# Editing a nanobody against a bacterial DUF2442 domain-containing protein

Target: MFYKVRDVKPCSNYELLVSFMNGETKLYAVAPLFRKWKPFEMLQSTKGLFEQVKVDAGGYGISWNDEIDLSCNELYHNGVPAR

Starting nanobody, numbered sequentially along the chain: QVQLQESGGGLVQAGGSLTLSCAVSGLPFPTYKMGWFRQAPGKEREFVAAIKWDGDTTYYTDSVKGRFTISRDNAKNTVFLQMNSLKPEDTAVYYCAALDIPLSPGVFYEEYYAYWGQGTQVTVSS

Predicted complex (target, then binder):
Amino acid sequence: MFYKVRDVKPCSNYELLVSFMNGETKLYAVAPLFRKWKPFEMLQSTKGLFEQVKVDAGGYGISWNDEIDLSCNELYHNGVPAR
Amino acid sequence: QVQLQESGGGLVQAGGSLTLSCAVSGLPFPTYKMGWFRQAPGKEREFVAAIKWDGDTTYYTDSVKGRFTISRDNAKNTVFLQMNSLKPEDTAVYYCAALDIPLSPGVFYEEYYAYWGQGTQVTVSS
Repeated sequence: MFYKVRDVKPCSNYELLVSFMNGETKLYAVAPLFRKWKPFEMLQSTKGLFEQVKVDAGGYGISWNDEIDLSCNELYHNGVPAR
Repeated sequence: QVQLQESGGGLVQAGGSLTLSCAVSGLPFPTYKMGWFRQAPGKEREFVAAIKWDGDTTYYTDSVKGRFTISRDNAKNTVFLQMNSLKPEDTAVYYCAALDIPLSPGVFYEEYYAYWGQGTQVTVSS
């Protein structure tokens, strides 16, 4: 099952507001990934990079650049419902 | 049970072509990045190619660029490696693998791949 992404909005404190094609919206916290995966630290250290996130073709994920991305299912299963 | 099963290996003359296939079951295939690795006799296993879930973002080791093409069919849960202009140094066991982490930097490093096929032998004669 693919919880395809419709839209992603970067928010404060390295959170993402993720809208899914099924109509759900979730908040996803990126900050825990900084100490888990060293390359994610670039989102803090490179000014403006976090805000450049875009939805991948077909909604199967999101990307900041060629090296830093997250799958749609990661965002869905590890996000929390937004109200 | 996750299962990756390679096929399409064999003996081919230098300059020839071969298509490897990898059938994947037991995981939500279209959200996984997939890779091909190879191990030549007496050498360590090395990265060959990887493909992201979108089917369009691909990565290759330098020695195969322009000759090999990775592709995937998400409807059939299958990843392919088209190998053209084969050279004797391409002789190796080729392994299909699935990346179990949610980020791209891991595609180049075999230690980040959680699921592996049994391998298929490719032999390129001069």

All complexes were modeled by computer, and the binding outcomes are predictions from those models rather than measurements.

## Ile101Thr

The first mutant replaced Ile101, in the binder's CDR3, with the smaller, polar threonine. The starting design, the first incumbent, had no reliable docked position, so its residues had no assignable contacts. With this edit, predicted affinity stayed put. The mutant was equally unsettled on the target, and the edit was dropped.

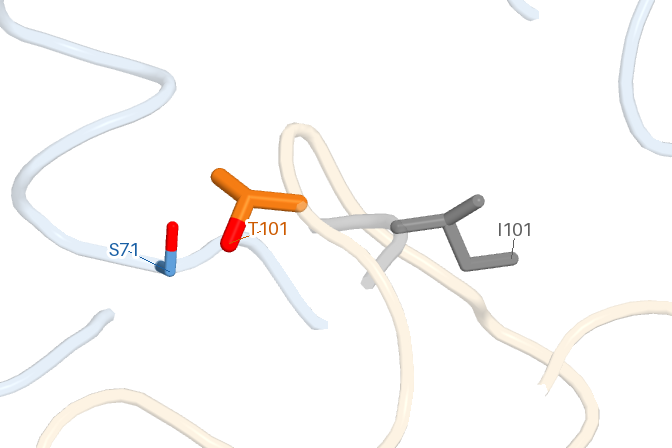
Ile101Thr near target Ser71, with the old binder laid onto the new pose; old side chains are gray, new ones orange and target residues blue. These views use one predicted model apiece and draw its polar contacts as dashes; a bond that most other predictions lack is treated as absent in the text.

## Pro30Phe and Lys52Thr

This mutant put an aromatic ring in CDR1 and removed a positive charge from CDR2, at positions with no established contacts. It was predicted to bind less avidly than the incumbent. It too lacked a dependable pose, leaving no contacts to explain the decline.

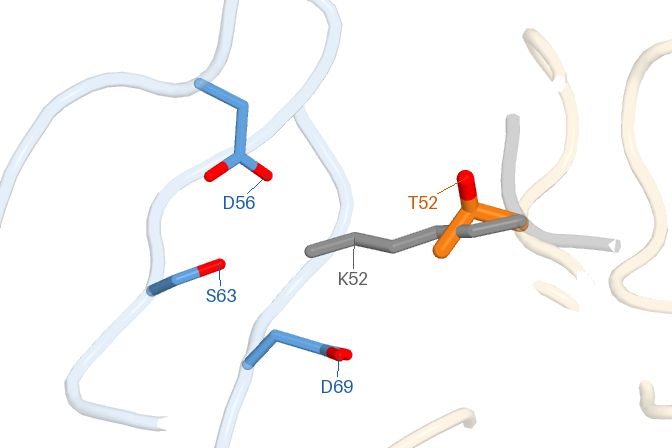
Lys52Thr with target Asp56, Ser63 and Asp69.

## Ser104Tyr

Ser104 in CDR3, also without a known partner, became a bulky tyrosine. The binder's modeled hold on the target was about unchanged. No convincing complex emerged, and the starting design remained the incumbent.

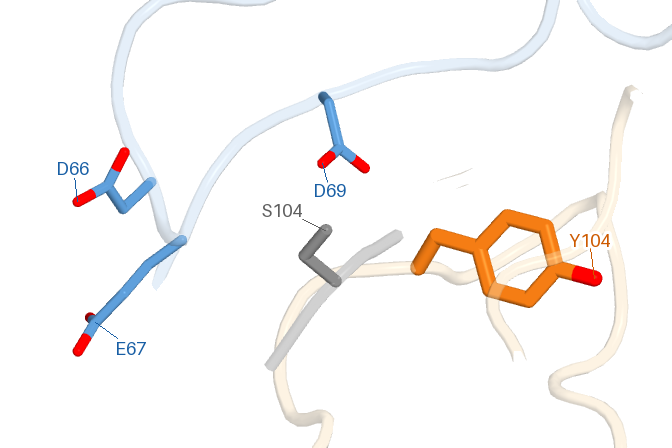
Ser104Tyr with target Asp66, Glu67 and Asp69.

## Ser104Asp

The same serine became a negatively charged aspartate. With this edit, predicted affinity decreased. Repulsion from the target's acidic residues was a possible cause, but the pose was too uncertain to show it.

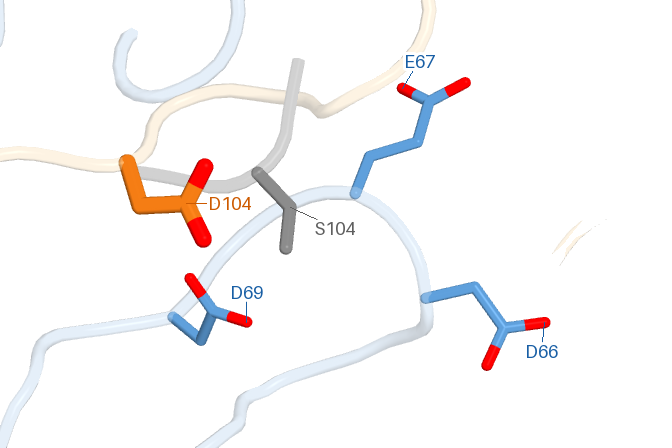
Ser104Asp with target Asp66, Glu67 and Asp69.

## Leu103Ile and Pro105Ser

Two CDR3 residues without assigned contacts changed together: leucine became its branched isomer, and proline became serine. The mutant was predicted to bind far more avidly and became the incumbent.

A well-defined complex now appeared. Binder Ile103 packed against a hydrophobic patch formed by target Trp37, Pro39 and Phe40, while binder Ser105 hydrogen-bonded to target Glu67 through both backbone and side chain. Proline has neither a backbone NH nor a hydroxyl, so serine plausibly supplied missing donors and let the loop settle. This mutant alone could not apportion the gain between the edits.

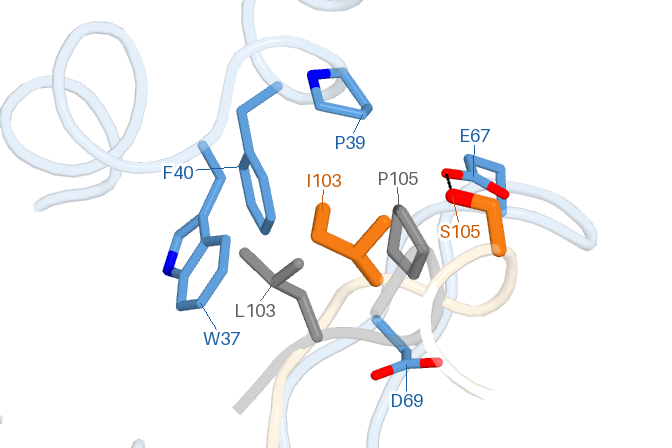
Leu103Ile and Pro105Ser with target Trp37, Pro39, Phe40, Glu67 and Asp69.

## Pro28Glu and Ile103Phe

In the incumbent, Pro28 of CDR1 rested on target Phe2, and Ile103 covered the hydrophobic patch. With glutamate and phenylalanine in their places, the predicted hold loosened.

Binder Glu28 hydrogen-bonded to target Asn73 instead. Binder Phe103 touched target Trp37, Pro39 and Glu67 but missed Phe40. Elsewhere, binder Lys52 gained a salt bridge to target Asp56, while binder Trp53 and Asn74 lost their packing on target Asp56 and Tyr60, respectively. Poorer nonpolar fit at either edited site could have outweighed the new polar bonds.

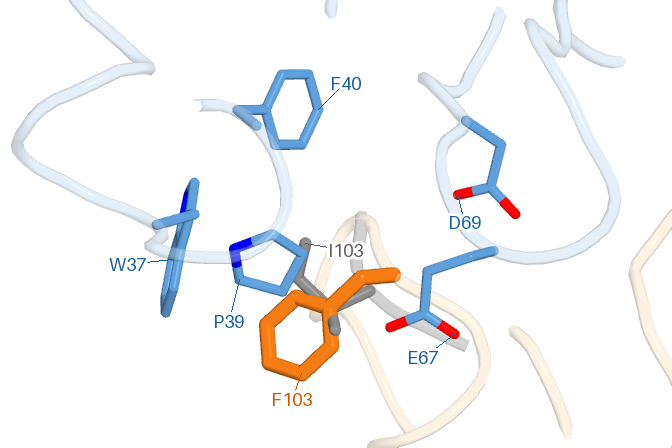
Ile103Phe with target Trp37, Pro39, Phe40, Glu67 and Asp69.

## Pro30Asn and Pro102Phe

Binder Pro30 lay against target Phe2 and Tyr60. Binder Pro102 packed on target Trp37 and Phe40 and shared a backbone hydrogen bond with target Asp69. When they became asparagine and phenylalanine, predicted affinity fell sharply.

The complex lost its defined pose. Proline both restricts a loop and offers a compact surface to aromatic rings, so either edit might have cost shape as well as packing.

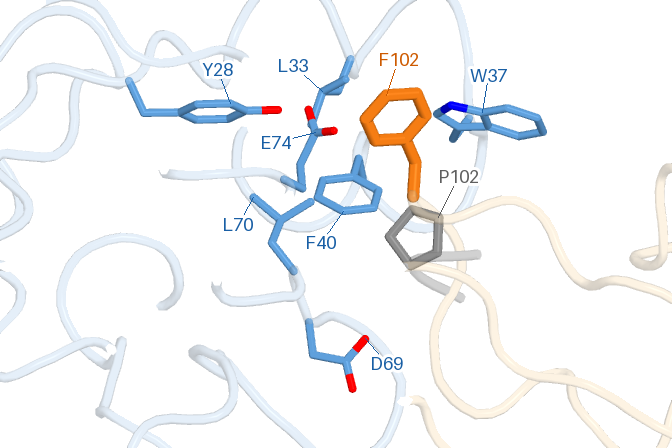
Pro102Phe with target Tyr28, Leu33, Trp37, Phe40, Asp69, Leu70 and Glu74.

## Ala114Pro

Ala114, late in the binder's CDR3, made no lasting contact with the target. The proline mutant was expected to bind about as well as the incumbent. Pro114 also stayed clear of the target, which probably explained the tolerance, although framework Asn74 lost its contact with target Tyr60. The incumbent stood.

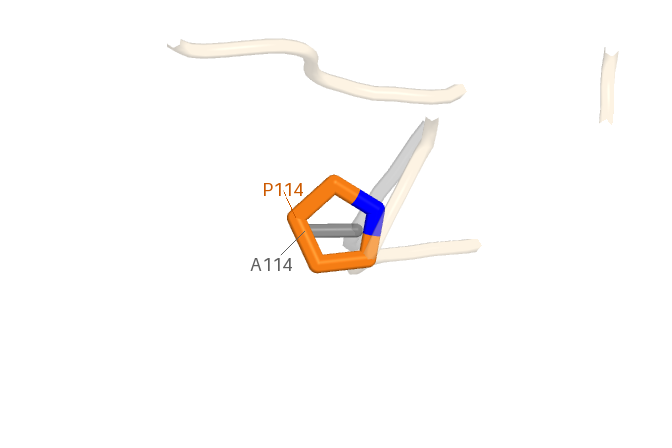
Ala114Pro, with no target residue near enough to draw.

## Pro28Gly and Ser104Arg

This mutant put glycine at binder Pro28, the partner of target Phe2, and arginine at binder Ser104. That serine hydrogen-bonded to the backbone of target Asp66 and to the side chain of Asp69, and it lay against Glu67, backbone bonded to backbone. With both edits present, the modeled hold loosened greatly.

Gly28 had no stable contact. Arg104 kept the bonds to the target backbone and formed a salt bridge with Glu67, but lost the bond to Asp69. An exposed salt bridge may have been poor compensation for that bond or for the proline's packing and rigidity.

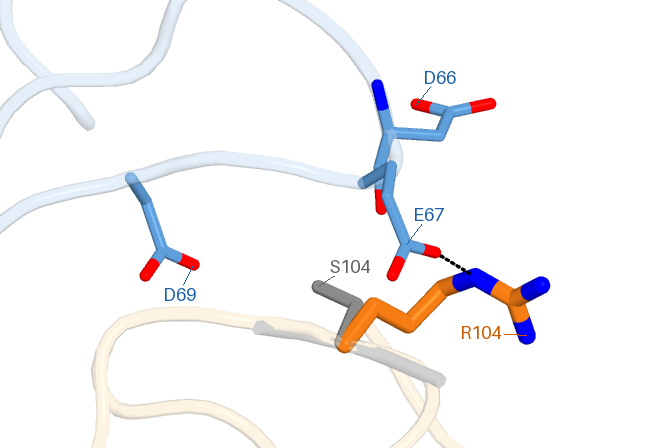
Ser104Arg with target Asp66, Glu67 and Asp69.

## Pro30Met and Ser104Ala

Methionine replaced binder Pro30, which touched target Phe2 and Tyr60, and alanine removed the hydrogen-bonding hydroxyl of binder Ser104. With these edits, predicted affinity dropped steeply. No reliable pose remained. A looser CDR1, lost polar bonds in CDR3, or both could have been responsible.

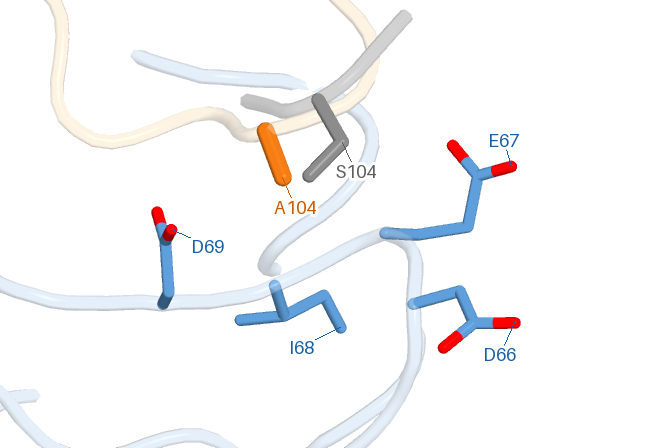
Ser104Ala with target Asp66, Glu67, Ile68 and Asp69.

## Ile103Leu and Ser104His

Binder Ile103, on the hydrophobic patch, reverted to leucine, while Ser104, beside target Asp66, Glu67 and Asp69, became histidine. The mutant was predicted to bind far less avidly than the incumbent.

The edited residues' contacts did little to explain this: Leu103 reached the same three target residues, and His104 kept the serine's hydrogen bonds. However, among several shifts elsewhere, binder Ser105 lost its backbone bond to target Glu67, hinting at a displaced loop. A pose did survive with Leu103, suggesting that Ser105 had mattered in establishing it.

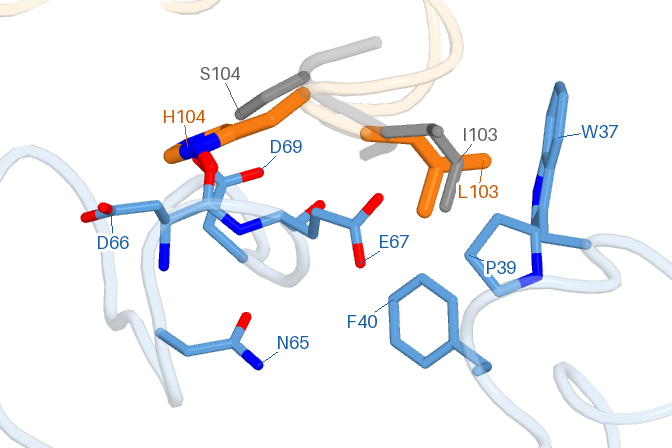
Ile103Leu and Ser104His with target Trp37, Pro39, Phe40, Asn65, Asp66, Glu67 and Asp69.

## Pro30Gln and Pro102Arg

Long polar side chains replaced the binder prolines that sat on target Phe2 and Tyr60 and on target Trp37 and Phe40. With this pair present, the predicted hold weakened drastically. The pose became uncertain, again consistent with a need for compact, rigid residues at one or both aromatic sites.

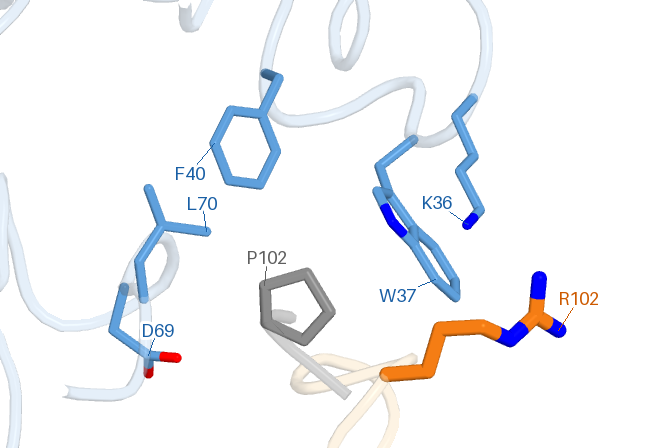
Pro102Arg with target Lys36, Trp37, Phe40, Asp69 and Leu70, the mutant laid onto the earlier design's pose.

## Ile101Leu

Binder Ile101, which packed on target Trp37, became leucine. With this single edit, predicted affinity decreased. Leu101 still touched Trp37, and binder Lys52 gained packing on target Asp69, so the contacts offered no clear cause. Isoleucine's branch near the backbone may have braced the loop better.

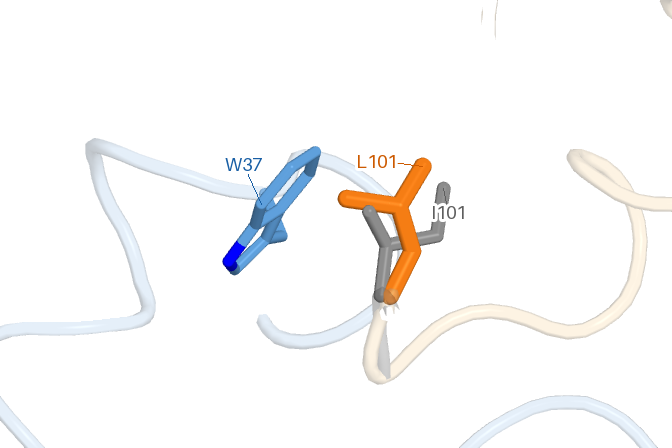
Ile101Leu with target Trp37.

## Ser104Phe and Ala114Pro

Phenylalanine replaced binder Ser104, with its hydrogen bonds to target Asp66, Glu67 and Asp69, and proline again replaced the noncontacting Ala114. The mutant was predicted to bind more avidly and became the incumbent, carrying both edits forward.

Phe104 gave up the bonds to Asp66 and Asp69 but kept its backbone bond and packing with Glu67. Binder Lys52 and Thr57 gained packing on target Asp69 and Asp66, respectively. Because Ala114Pro alone had been neutral, phenylalanine was the likelier source of the gain, perhaps by covering the nonpolar stem of Glu67 better.

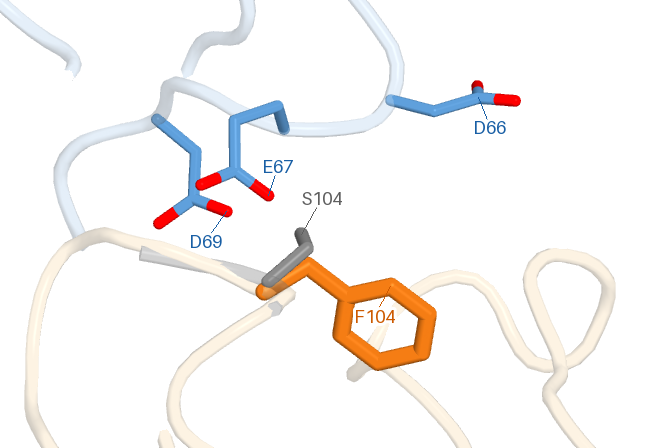
Ser104Phe with target Asp66, Glu67 and Asp69.

## Phe104Met

Binder Phe104, lying against target Glu67, became methionine. With this edit present, the modeled hold tightened, and the mutant became the incumbent.

Met104 kept the backbone bond and packed on both Asp66 and Glu67 of the target, suggesting that a flexible nonpolar chain followed this surface better than a ring. Binder Lys52 gained a salt bridge to target Asp56, although that bridge had also appeared in weaker mutants. Binder Thr57 left target Asp66, and binder Asp54 came close to the like-charged target Asp56.

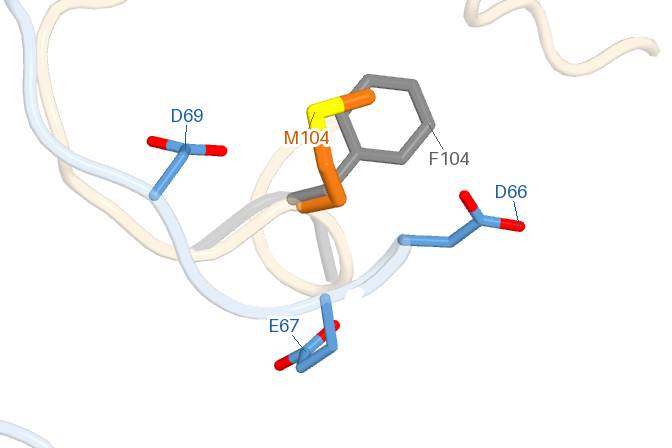
Phe104Met with target Asp66, Glu67 and Asp69.

## Tyr59Trp and Ser105Gly

Binder Tyr59 in CDR2 only grazed target Asp66, whereas Ser105 hydrogen-bonded to target Glu67. When they became tryptophan and glycine, predicted affinity plunged. The defined pose disappeared. Losing the serine hydroxyl and loosening CDR3 was a plausible cause, though crowding by tryptophan could not be excluded.

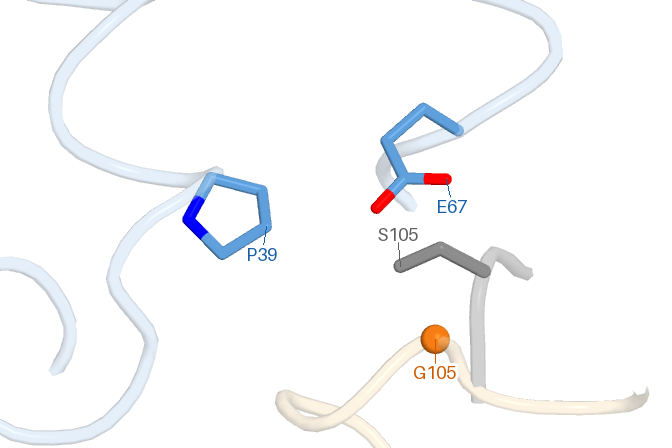
Ser105Gly with target Pro39 and Glu67, the mutant laid onto the earlier design's pose.

## Met104His

Binder Met104, packed on target Asp66 and Glu67, became histidine. The mutant was expected to bind far less avidly than the incumbent.

His104 kept that packing and the backbone bond, and added hydrogen bonds to target Asp66 and Asp69, while binder Asn74 lost target Tyr60. More hydrogen bonds thus did not mean a better design. The polar ring may have paid more to shed water than it recovered, or forced an awkward fit that the small serine had avoided.

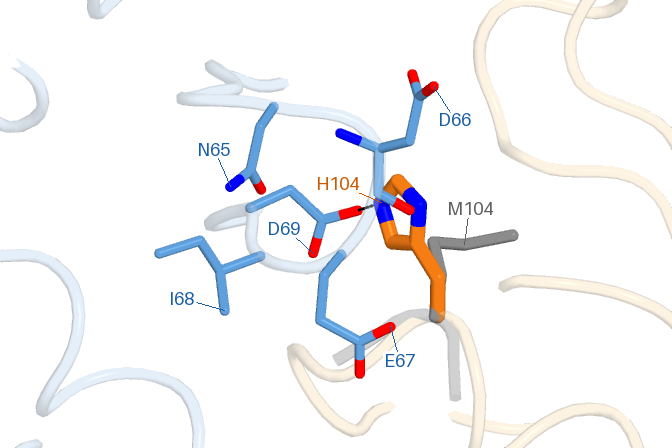
Met104His with target Asn65, Asp66, Glu67, Ile68 and Asp69.

## Pro30Gln and Lys33Pro

In the binder's CDR1, glutamine replaced Pro30, the partner of target Phe2 and Tyr60, and proline replaced Lys33, which formed a salt bridge with target Asp69. With both present, the predicted hold loosened severely. No trustworthy pose remained. Lost packing, lost charge pairing or a distorted backbone could each have contributed.

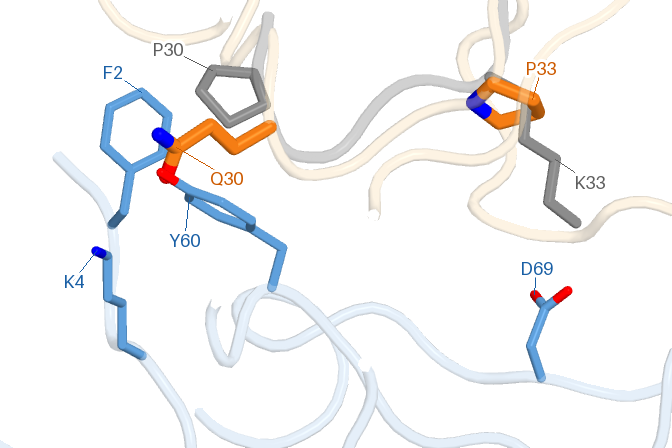
Pro30Gln and Lys33Pro with target Phe2, Lys4, Tyr60 and Asp69, the mutant laid onto the earlier design's pose.

## The resulting design

The best design overall was the Phe104Met mutant, which differed from the start by Leu103Ile, Ser104Met, Pro105Ser and Ala114Pro. It had a confidently modeled interface and was predicted to bind far better than the starting nanobody.

Its sequence: QVQLQESGGGLVQAGGSLTLSCAVSGLPFPTYKMGWFRQAPGKEREFVAAIKWDGDTTYYTDSVKGRFTISRDNAKNTVFLQMNSLKPEDTAVYYCAALDIPIMSGVFYEEYYPYWGQGTQVTVSS

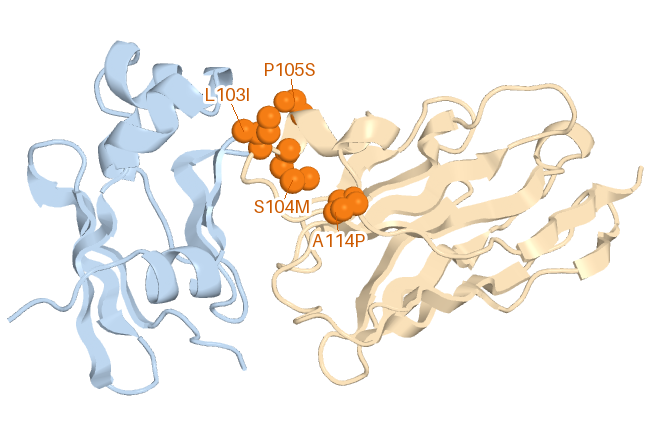
The whole final complex, with the target pale blue, the binder pale orange and side chains that differ from the start as orange spheres.

## What the predictions favored

The predictions favored a binder whose CDR3 laid compact nonpolar residues, Ile101, Pro102 and Ile103, on the target's Trp37, Pro39 and Phe40 patch while pairing its backbone with target Glu67 and Asp69. Position 104 did best with flexible, nonpolar methionine, and position 105 with a serine able to donate hydrogen bonds to Glu67. Position 114 accepted alanine or proline.

Around this core, the favored binder kept Pro28 and Pro30 on the aromatic site formed by target Phe2 and Tyr60. Its Lys33 and Lys52 paired with target Asp69, and Lys52 also with Asp56. Binder Trp53, never edited, packed broadly on target Asp56, Tyr60, Gly61 and Asp69 through Ser71.

The clearest things to avoid were leucine at 101 and histidine or aspartate at 104. Replacing the binder's interface prolines, Ile103, Ser105 or either lysine was also disfavored, though only ever in paired edits. Overall, the models appeared to reward close nonpolar fit and well-shaped loops more than added hydrogen bonds or salt bridges.